Mutating a nanobody against an actinomycete GntR-type protein

The target was an HTH gntR-type domain-containing protein from Actinomycetes.

Target sequence: MTDTASAPRVDGETIFLTLRGEILAGVHQPGTAIRETSLAERFGVSRTPVREALSRLQHERLLERVARGLQVPQVDPQQVIQIYDMRILLEEEAARQAAKARQFPDLMRLEALLQRDRQLQDPDDHTRITTNLEFHAAMWNCAHNAVLRDLLDRLSTHLIHAPRSTLSTGNRWAESLDEHEALIHAIEQQDSDAAGKIARQHMETARTLRLQLLRETALQHPLADHRSQR

Starting nanobody, numbered sequentially along its chain: QGQLVESGGGLVQPGGSLRLSCADAGDIARSGMMAWYRQAPGKERELVARIYRNGYANYADFVKGRFTISRDNAKSTLYLQMNSLKPEDTAMYYCARRLFGSGPRDDYDYWGQGTRVTVSA

The two are predicted to dock like this:
């Protein structure tokens, strides 16, 4: 029986998008082993499309190779903070360029995303993360600089493995929406210096809150510190 | 509960200056965007300036260059420095506060009682 090519219509792209969505949603805990054979059985396919999907996920840093194979990346607090340091610089520059390069459709999209986000009622962490990344990506697009956008996309992918949203701390969701509103106004007015300053301060606040969440996680899970016997 | 108290209004000659203050007696941790509005006799209330908690400010076209909005988050106080005043600036000036993230951008939670500014020879 050689009739496997037509049956499930599951290809490497579908497997990639499914697993990416699960990793983004936190379905797989950090350090979880991801195995070709289990996935091939789950999707009802040969190993080839699974291997293709896993290679793409590894290239995108959503999986990491360790001695035992592929796993969901472990959280390294130092690396997370280094990523935020770079995001602060690059998001500030993206906002400065956005103010200079934005077009009317760009502004309409930013306003629509802000309006949608203000209508959300107490959204969960996953929703806060995804809608916030969507707004930031729309802002980066206003710069019309594909190199800068690609760098920021890659840096933002790493934070998917954080267990909680920085936007879930206290009033931060609501504060962040006001900061997004201010950023839209600065971009609309083509005020590069104001747009850059708003974006920098926005990301500095995010970095501060991420550090607090990392400290809280370390205190709640003492066994996690055994991994740092270096 | 927030209670906004304006001060600094008065009578001034054309070309003069005034500095309006607005003290927020409410919960400062919940303060978001703040604004000055004005209402001349027989006219609708209009935005003068708004300022976000991060210090970014916006002005109506008619006041750019003459007025400066500022805020001191530690003191929960909003200011409007008004220079080169004209007779058409005669109005009641109101302080307004929107708690961050609580609603539509033009939906203010608290309004002050107002302070009168009169510009006449």
């Amino acid at each position: 029986m050689t009739d496997t090519a037509s049956a499930p219509r599951v290809d490497g792209e579908t497997i990639f998008l499914t697993l990416r969505g699960e990793i983004l949603a936190g379905v797989h805990q950090p350090g979880t082993a991801i195995r070709e054979t289990s996935l091939a059985e789950r999707f009802g396919v040969s190993r080839t499309p699974v291997r293709e999907a896993l290679s793409r996920l590894q290239h995108e840093r959503l999986l990491e190779r360790v001695a035992r194979g592929l796993q969901v990346p472990q959280v390294d607090p130092q690396q997370v903070i280094q990523i935020y340091d770079m995001r602060i610089l690059l998001e500030e520059e993206a906002a400065r360029q956005a103010a200079k390069a934005r077009q009317f459709p760009d502004l309409m999209r930013l306003e629509a995303l802000l309006q949608r986000d203000r209508q959300l009622q107490d959204p969960d962490d996953h929703t806060r993360i995804t809608t916030n990344l969507e707004f930031h990506a729309a802002m980066w697009n206003c710069a019309h600089n594909a190199v800068l956008r690609d760098l920021l996309d890659r840096l933002s992918t790493h934070l998917i493995h954080a267990p909680r949203s920085t936007l879930s701390t206290g009033n931060r969701w609501a504060e962040s929406l006001d900061e997004h509103e201010a950023l839209i106004h600065a971009i609309e007015q083509q005020d590069s210096d104001a747009a850059g300053k708003i974006a920098r301060q926005h990301m500095e606040t995010a970095r501060t809150l991420r550090l607090q969440l990392l400290r809280e996680t370390a205190l709640q899970h003492p066994l996690a510190d055994h991994r740092s016997q270096r | 509960q927030g209670q906004l108290v304006e001060s600094g209004g008065g009578l001034v000659q054309p070309g003069g200056s005034l500095r309006l203050s607005c003290a927020d007696a409410g919960d400062i941790a919940r303060s978001g965007m703040m604004a000055w509005y004005r209402q001349a006799p027989g006219k609708e209330r209009e935005l003068v300036a708004r300022i976000y908690r991060n210090g970014y400010a916006n002005y109506a076209d008619f006041v750019k260059g003459r007025f400066t909005i500022s805020r001191d988050n530690a003191k929960s106080t909003l200011y409007l420095q008004m220079n080169s005043l004209k007779p058409e600036d005669t109005a009641m000036y109101y302080c307004a506060r929107r708690l961050f993230g609580s609603g539509p951008r033009d939906d203010y939670d608290y309004w002050g009682q107002g302070t009168r500014v009169t510009v006449s020879a």

All structures and outcomes described here were predicted rather than measured, and real binding may differ.

The first variant changed binder arginine 98 to tyrosine and glycine 103 to tryptophan, both in CDR3. Computed binding fell sharply. Arg98 had formed salt bridges with target Asp178 and Glu181, despite the nearby positive charge of target Arg118, which Gly103 grazed. The variant could not be placed reliably on the target. Either the lost charge or the added bulk could have been responsible.

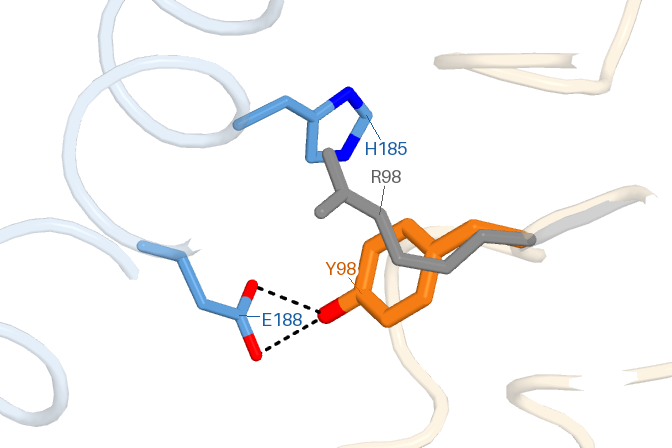
Arginine 98 to tyrosine, with the old binder overlaid on the new pose, the old side chain gray, the new one orange, and target His185 and Glu188 blue. Throughout, dashed lines are the polar contacts of just the one model drawn; the text follows the consensus of the predictions, so the two can differ.

Mutating arginine 98 to asparagine alone, again in the starting design, was predicted to destabilize the complex severely. No dependable pose remained. Asparagine is short and neutral, so the result suggested that pairing with the two target carboxylates was worth much more than avoiding repulsion from target Arg118.

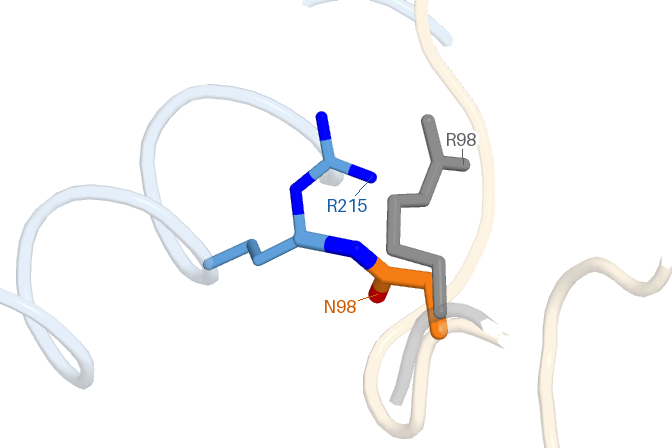
Arginine 98 to asparagine, with the old binder overlaid on the new pose and target Arg215 drawn.

The next variant combined arginine 53 to proline in CDR2 with arginine 98 to glutamate. It ranked far lower than the start. Binder Arg53 had formed a salt bridge with target Glu175, so two positive partners for the acidic helix were removed, and the pose became uncertain. Glutamate was probably repelled there, although proline may also have distorted CDR2.

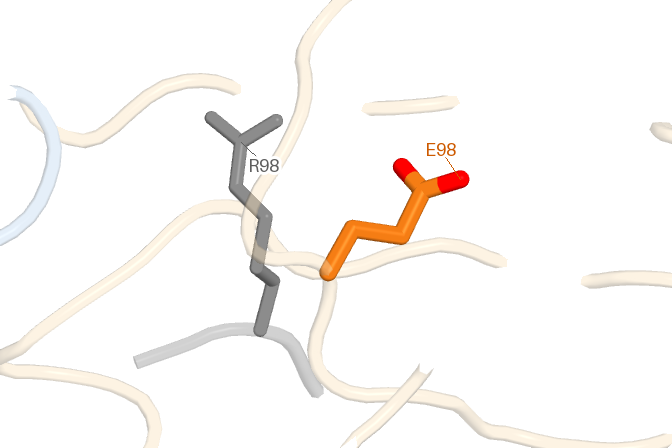
Arginine 98 to glutamate, with the old binder overlaid on the new pose.

When phenylalanine 100 in CDR3 was mutated to arginine, computed binding went up. The phenyl ring had rested against target Asn171, Ala174 and Glu175. Arginine still lay against Asn171 and Glu175 and added a salt bridge to the latter, apparently supplying both packing and a complementary charge. This variant became the current lead.

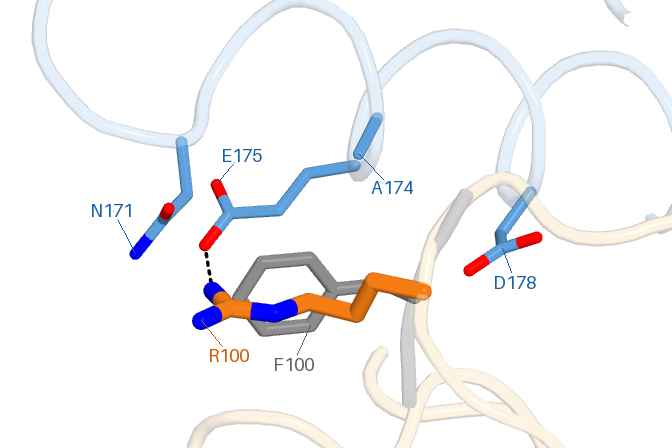
Phenylalanine 100 to arginine, beside target Asn171, Ala174, Glu175 and Asp178.

In this lead, arginine 50 to glutamate in CDR2 was paired with arginine 105 to serine in CDR3. The variant ranked far lower. Binder Arg50 had hydrogen-bonded to target His185, while Arg105 had formed salt bridges with target Glu111 and Glu188 and lain against Glu181 and His185. No convincing pose emerged, plausibly because the binder had become less positive opposite an acidic surface.

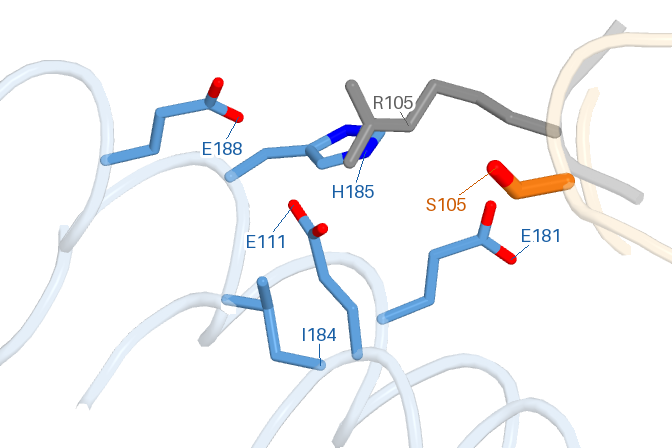
Arginine 105 to serine, with target Glu111, Glu181, Ile184, His185 and Glu188.

Changing arginine 50 to serine and arginine 105 to histidine also sent computed binding down steeply. Neither replacement kept a consistent contact with the target. No negative charge had been introduced this time, which suggested that losing the reach and charge of these arginines was damaging enough, though their separate contributions remained unknown.

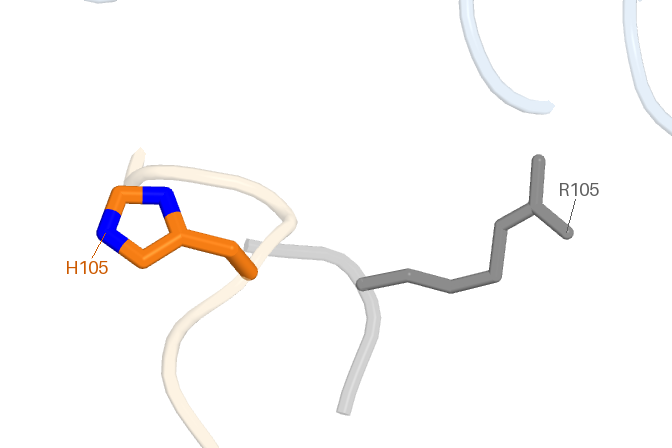
Arginine 105 to histidine, with the old binder overlaid on the new pose.

Two adjacent CDR2 mutations, tyrosine 52 to proline and arginine 53 to glutamine, were predicted to destabilize the complex greatly. Binder Tyr52 had hydrogen-bonded to target Glu181 and packed against it and Ala182, while Arg53 had paired with target Glu175. Proline lacks the aromatic ring and hydroxyl, and glutamine lacks the charge. The resulting pose was too uncertain to show which loss mattered.

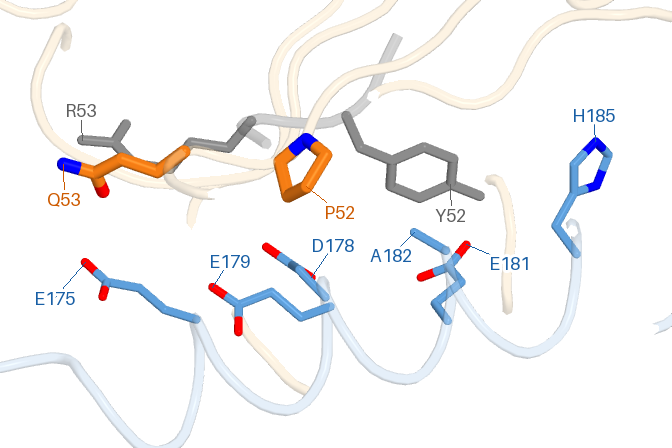
Tyrosine 52 to proline and arginine 53 to glutamine, with target Glu175, Glu181, Ala182 and His185 among the residues drawn.

With tyrosine 56 to asparagine in CDR2 and serine 102 to proline in CDR3, computed binding dropped far below that of the current lead. Binder Tyr56 had covered a largely nonpolar target patch of Ala182, His185, Ala186, Ala194 and Ile198, whereas Ser102 had only brushed target Arg118. The variant had no well-defined placement, perhaps through lost packing, a constrained CDR3 backbone, or both.

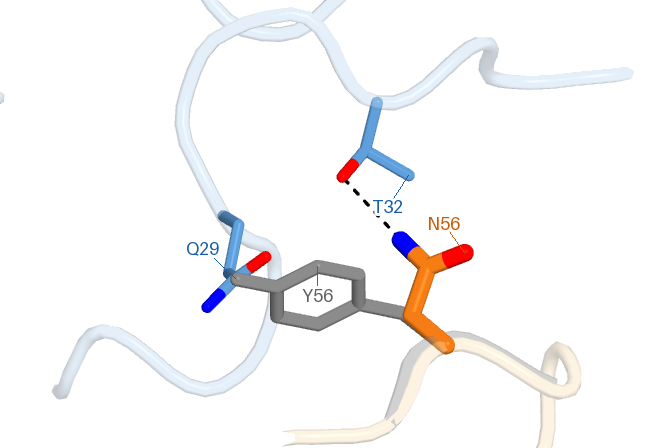
Tyrosine 56 to asparagine, with the old binder overlaid on the new pose and target Gln29 and Thr32 drawn.

Mutating methionine 33 to alanine in CDR1 left the ranking essentially unchanged. Neither side chain touched the target consistently. Binder Asp106 came near the like-charged target Glu181 without evident net cost, and the lead was retained.

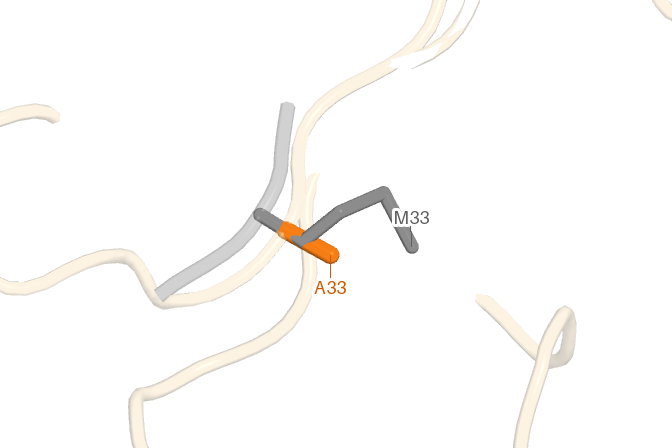
Methionine 33 to alanine in the binder.

Arginine 50 to tyrosine, together with serine 102 to arginine, ranked far lower. The arginine that had hydrogen-bonded to target His185 was gone, and a positive charge now occupied a position that had bordered target Arg118. Either could have been unfavorable, but no trustworthy pose was available to distinguish them.

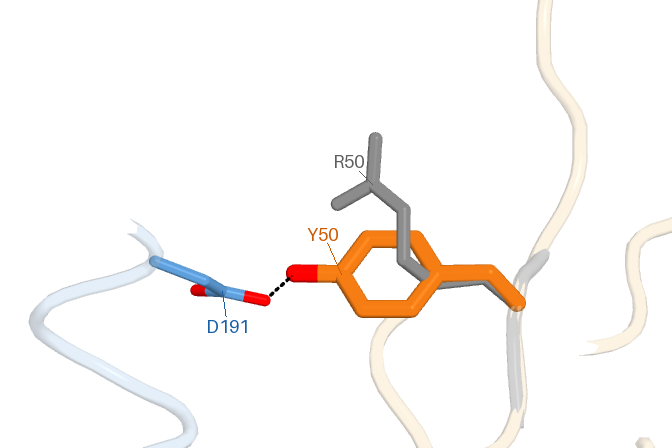
Arginine 50 to tyrosine, with the old binder overlaid on the new pose and target Asp191 drawn.

After mutation of tyrosine 56 to proline, computed binding stayed about level. Proline gave up the broad aromatic packing and only grazed target Glu179 and Ala182. The binder shifted, and its Arg53 and Arg100 lost their salt bridges to target Glu175. New hydrogen bonds apparently compensated, joining binder Asn54 to target Glu179, binder Asn58 to the target Ala182 backbone, and the binder Tyr59 backbone to target Gln189. The lead kept its tyrosine.

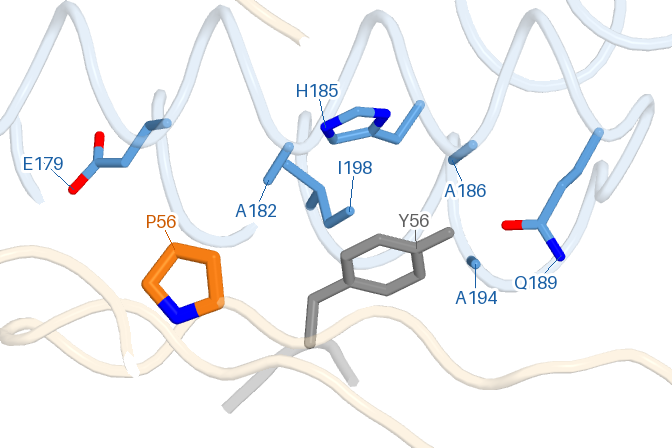
Tyrosine 56 to proline, with target Glu179, Ala182, His185, Ala186, Gln189, Ala194 and Ile198.

Arginine 30 to asparagine in CDR1 and proline 104 to glycine in CDR3 were together predicted to stabilize the complex. Neither position held a steady target contact before or after. Elsewhere, binder Tyr56 gained a hydrogen bond to the target Ala186 backbone, and binder Arg53 lost its salt bridge to target Glu175. Glycine may have let CDR3 settle differently, but the contacts did not clearly explain the gain. Both mutations were carried into the new lead.

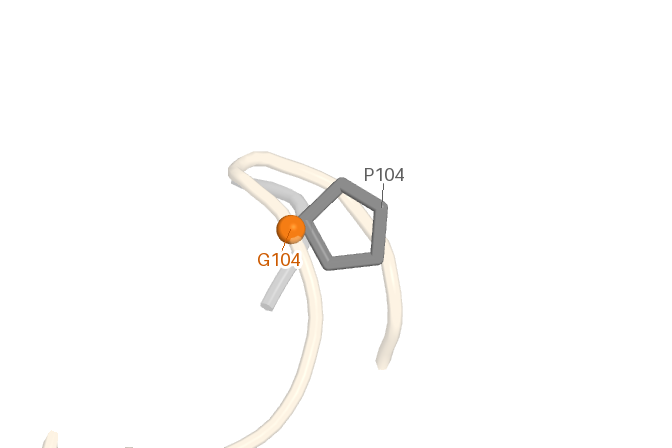
Proline 104 to glycine in the binder.

Adding methionine 33 to alanine and serine 102 to threonine made no appreciable difference to computed binding. Alanine lost the methionine's faint contact with target Glu181, while threonine brushed target Asp178 as well as Arg118. Binder Arg98 lost its salt bridge to Asp178, suggesting that this particular pairing was dispensable here. Neither mutation was kept.

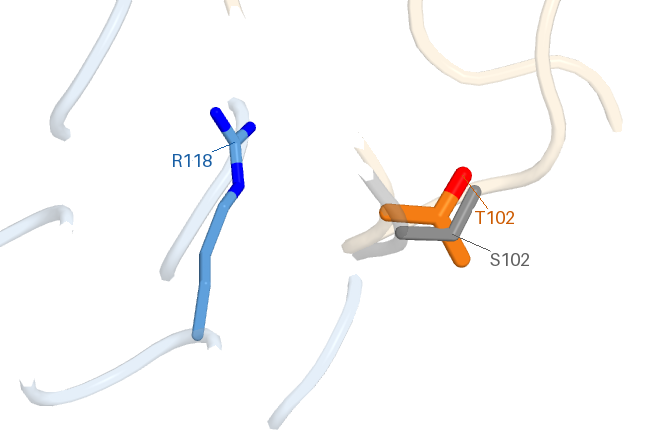
Serine 102 to threonine, beside target Arg118.

A variant with alanine 29 to serine in CDR1 and serine 102 to threonine ranked alongside the current lead and did not replace it. Binder position 29 stayed out of the interface. Thr102 made a backbone hydrogen bond to target Arg118, but binder Tyr56 lost its bond to target Ala186, and the two changes may have cancelled.

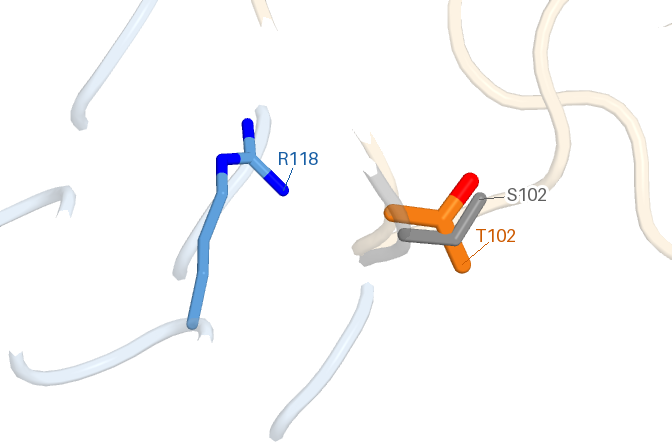
Serine 102 to threonine in the Ser29 variant, beside target Arg118.

When alanine 29 to serine was combined with arginine 53 to serine, computed binding rose, giving a new lead. Binder Arg53 had by then only grazed target Glu175, and neither serine made a lasting contact. Binder Arg100 gained packing against target Ala174. A smaller residue at 53 may have helped Arg100 settle, although neither mutation was tested alone.

This design was the best overall and ranked far higher than the start. It carried Ser29, Asn30, Ser53, Arg100 and Gly104, and its interface was confidently predicted.

Final sequence: QGQLVESGGGLVQPGGSLRLSCADAGDISNSGMMAWYRQAPGKERELVARIYSNGYANYADFVKGRFTISRDNAKSTLYLQMNSLKPEDTAMYYCARRLRGSGGRDDYDYWGQGTRVTVSA

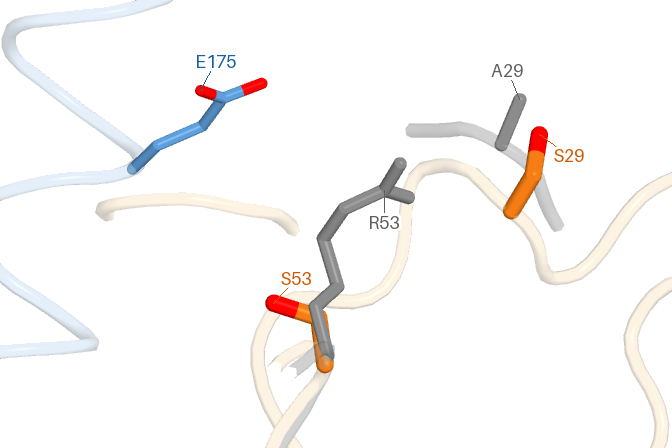
Arginine 53 to serine and alanine 29 to serine, with target Glu175.



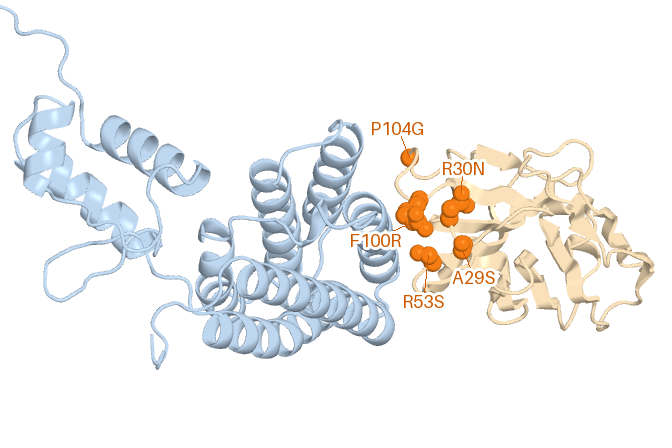
The final complex, with the target pale blue, the binder pale orange, and side chains that differ from the start as orange spheres.

Against this acidic, mostly helical site, the predictions favored long, positive side chains in CDR3. Binder Arg98 paired with target Asp178 and Glu181, Arg100 with target Glu175, and Arg105 with target Glu111 and Glu188. Single mutations supported the first two choices directly. Between these arginines, the backbones of binder Gly101 and Gly103 hydrogen-bonded to target Arg118, and Gly101 also reached target Asp178.

In CDR2, the predictions favored Arg50 against target His185 and Tyr52 for packing and hydrogen bonds at target Glu181 and His185. Binder Tyr56 suited the nonpolar patch, although proline ranked similarly in a shifted pose. Positive charge was not needed everywhere, since the binder's arginines at 30 and 53 were replaced in variants that ranked higher. The mutations to avoid were replacements of binder Arg98 and, on the evidence of paired mutations only, of Arg50, Tyr52 or Arg105.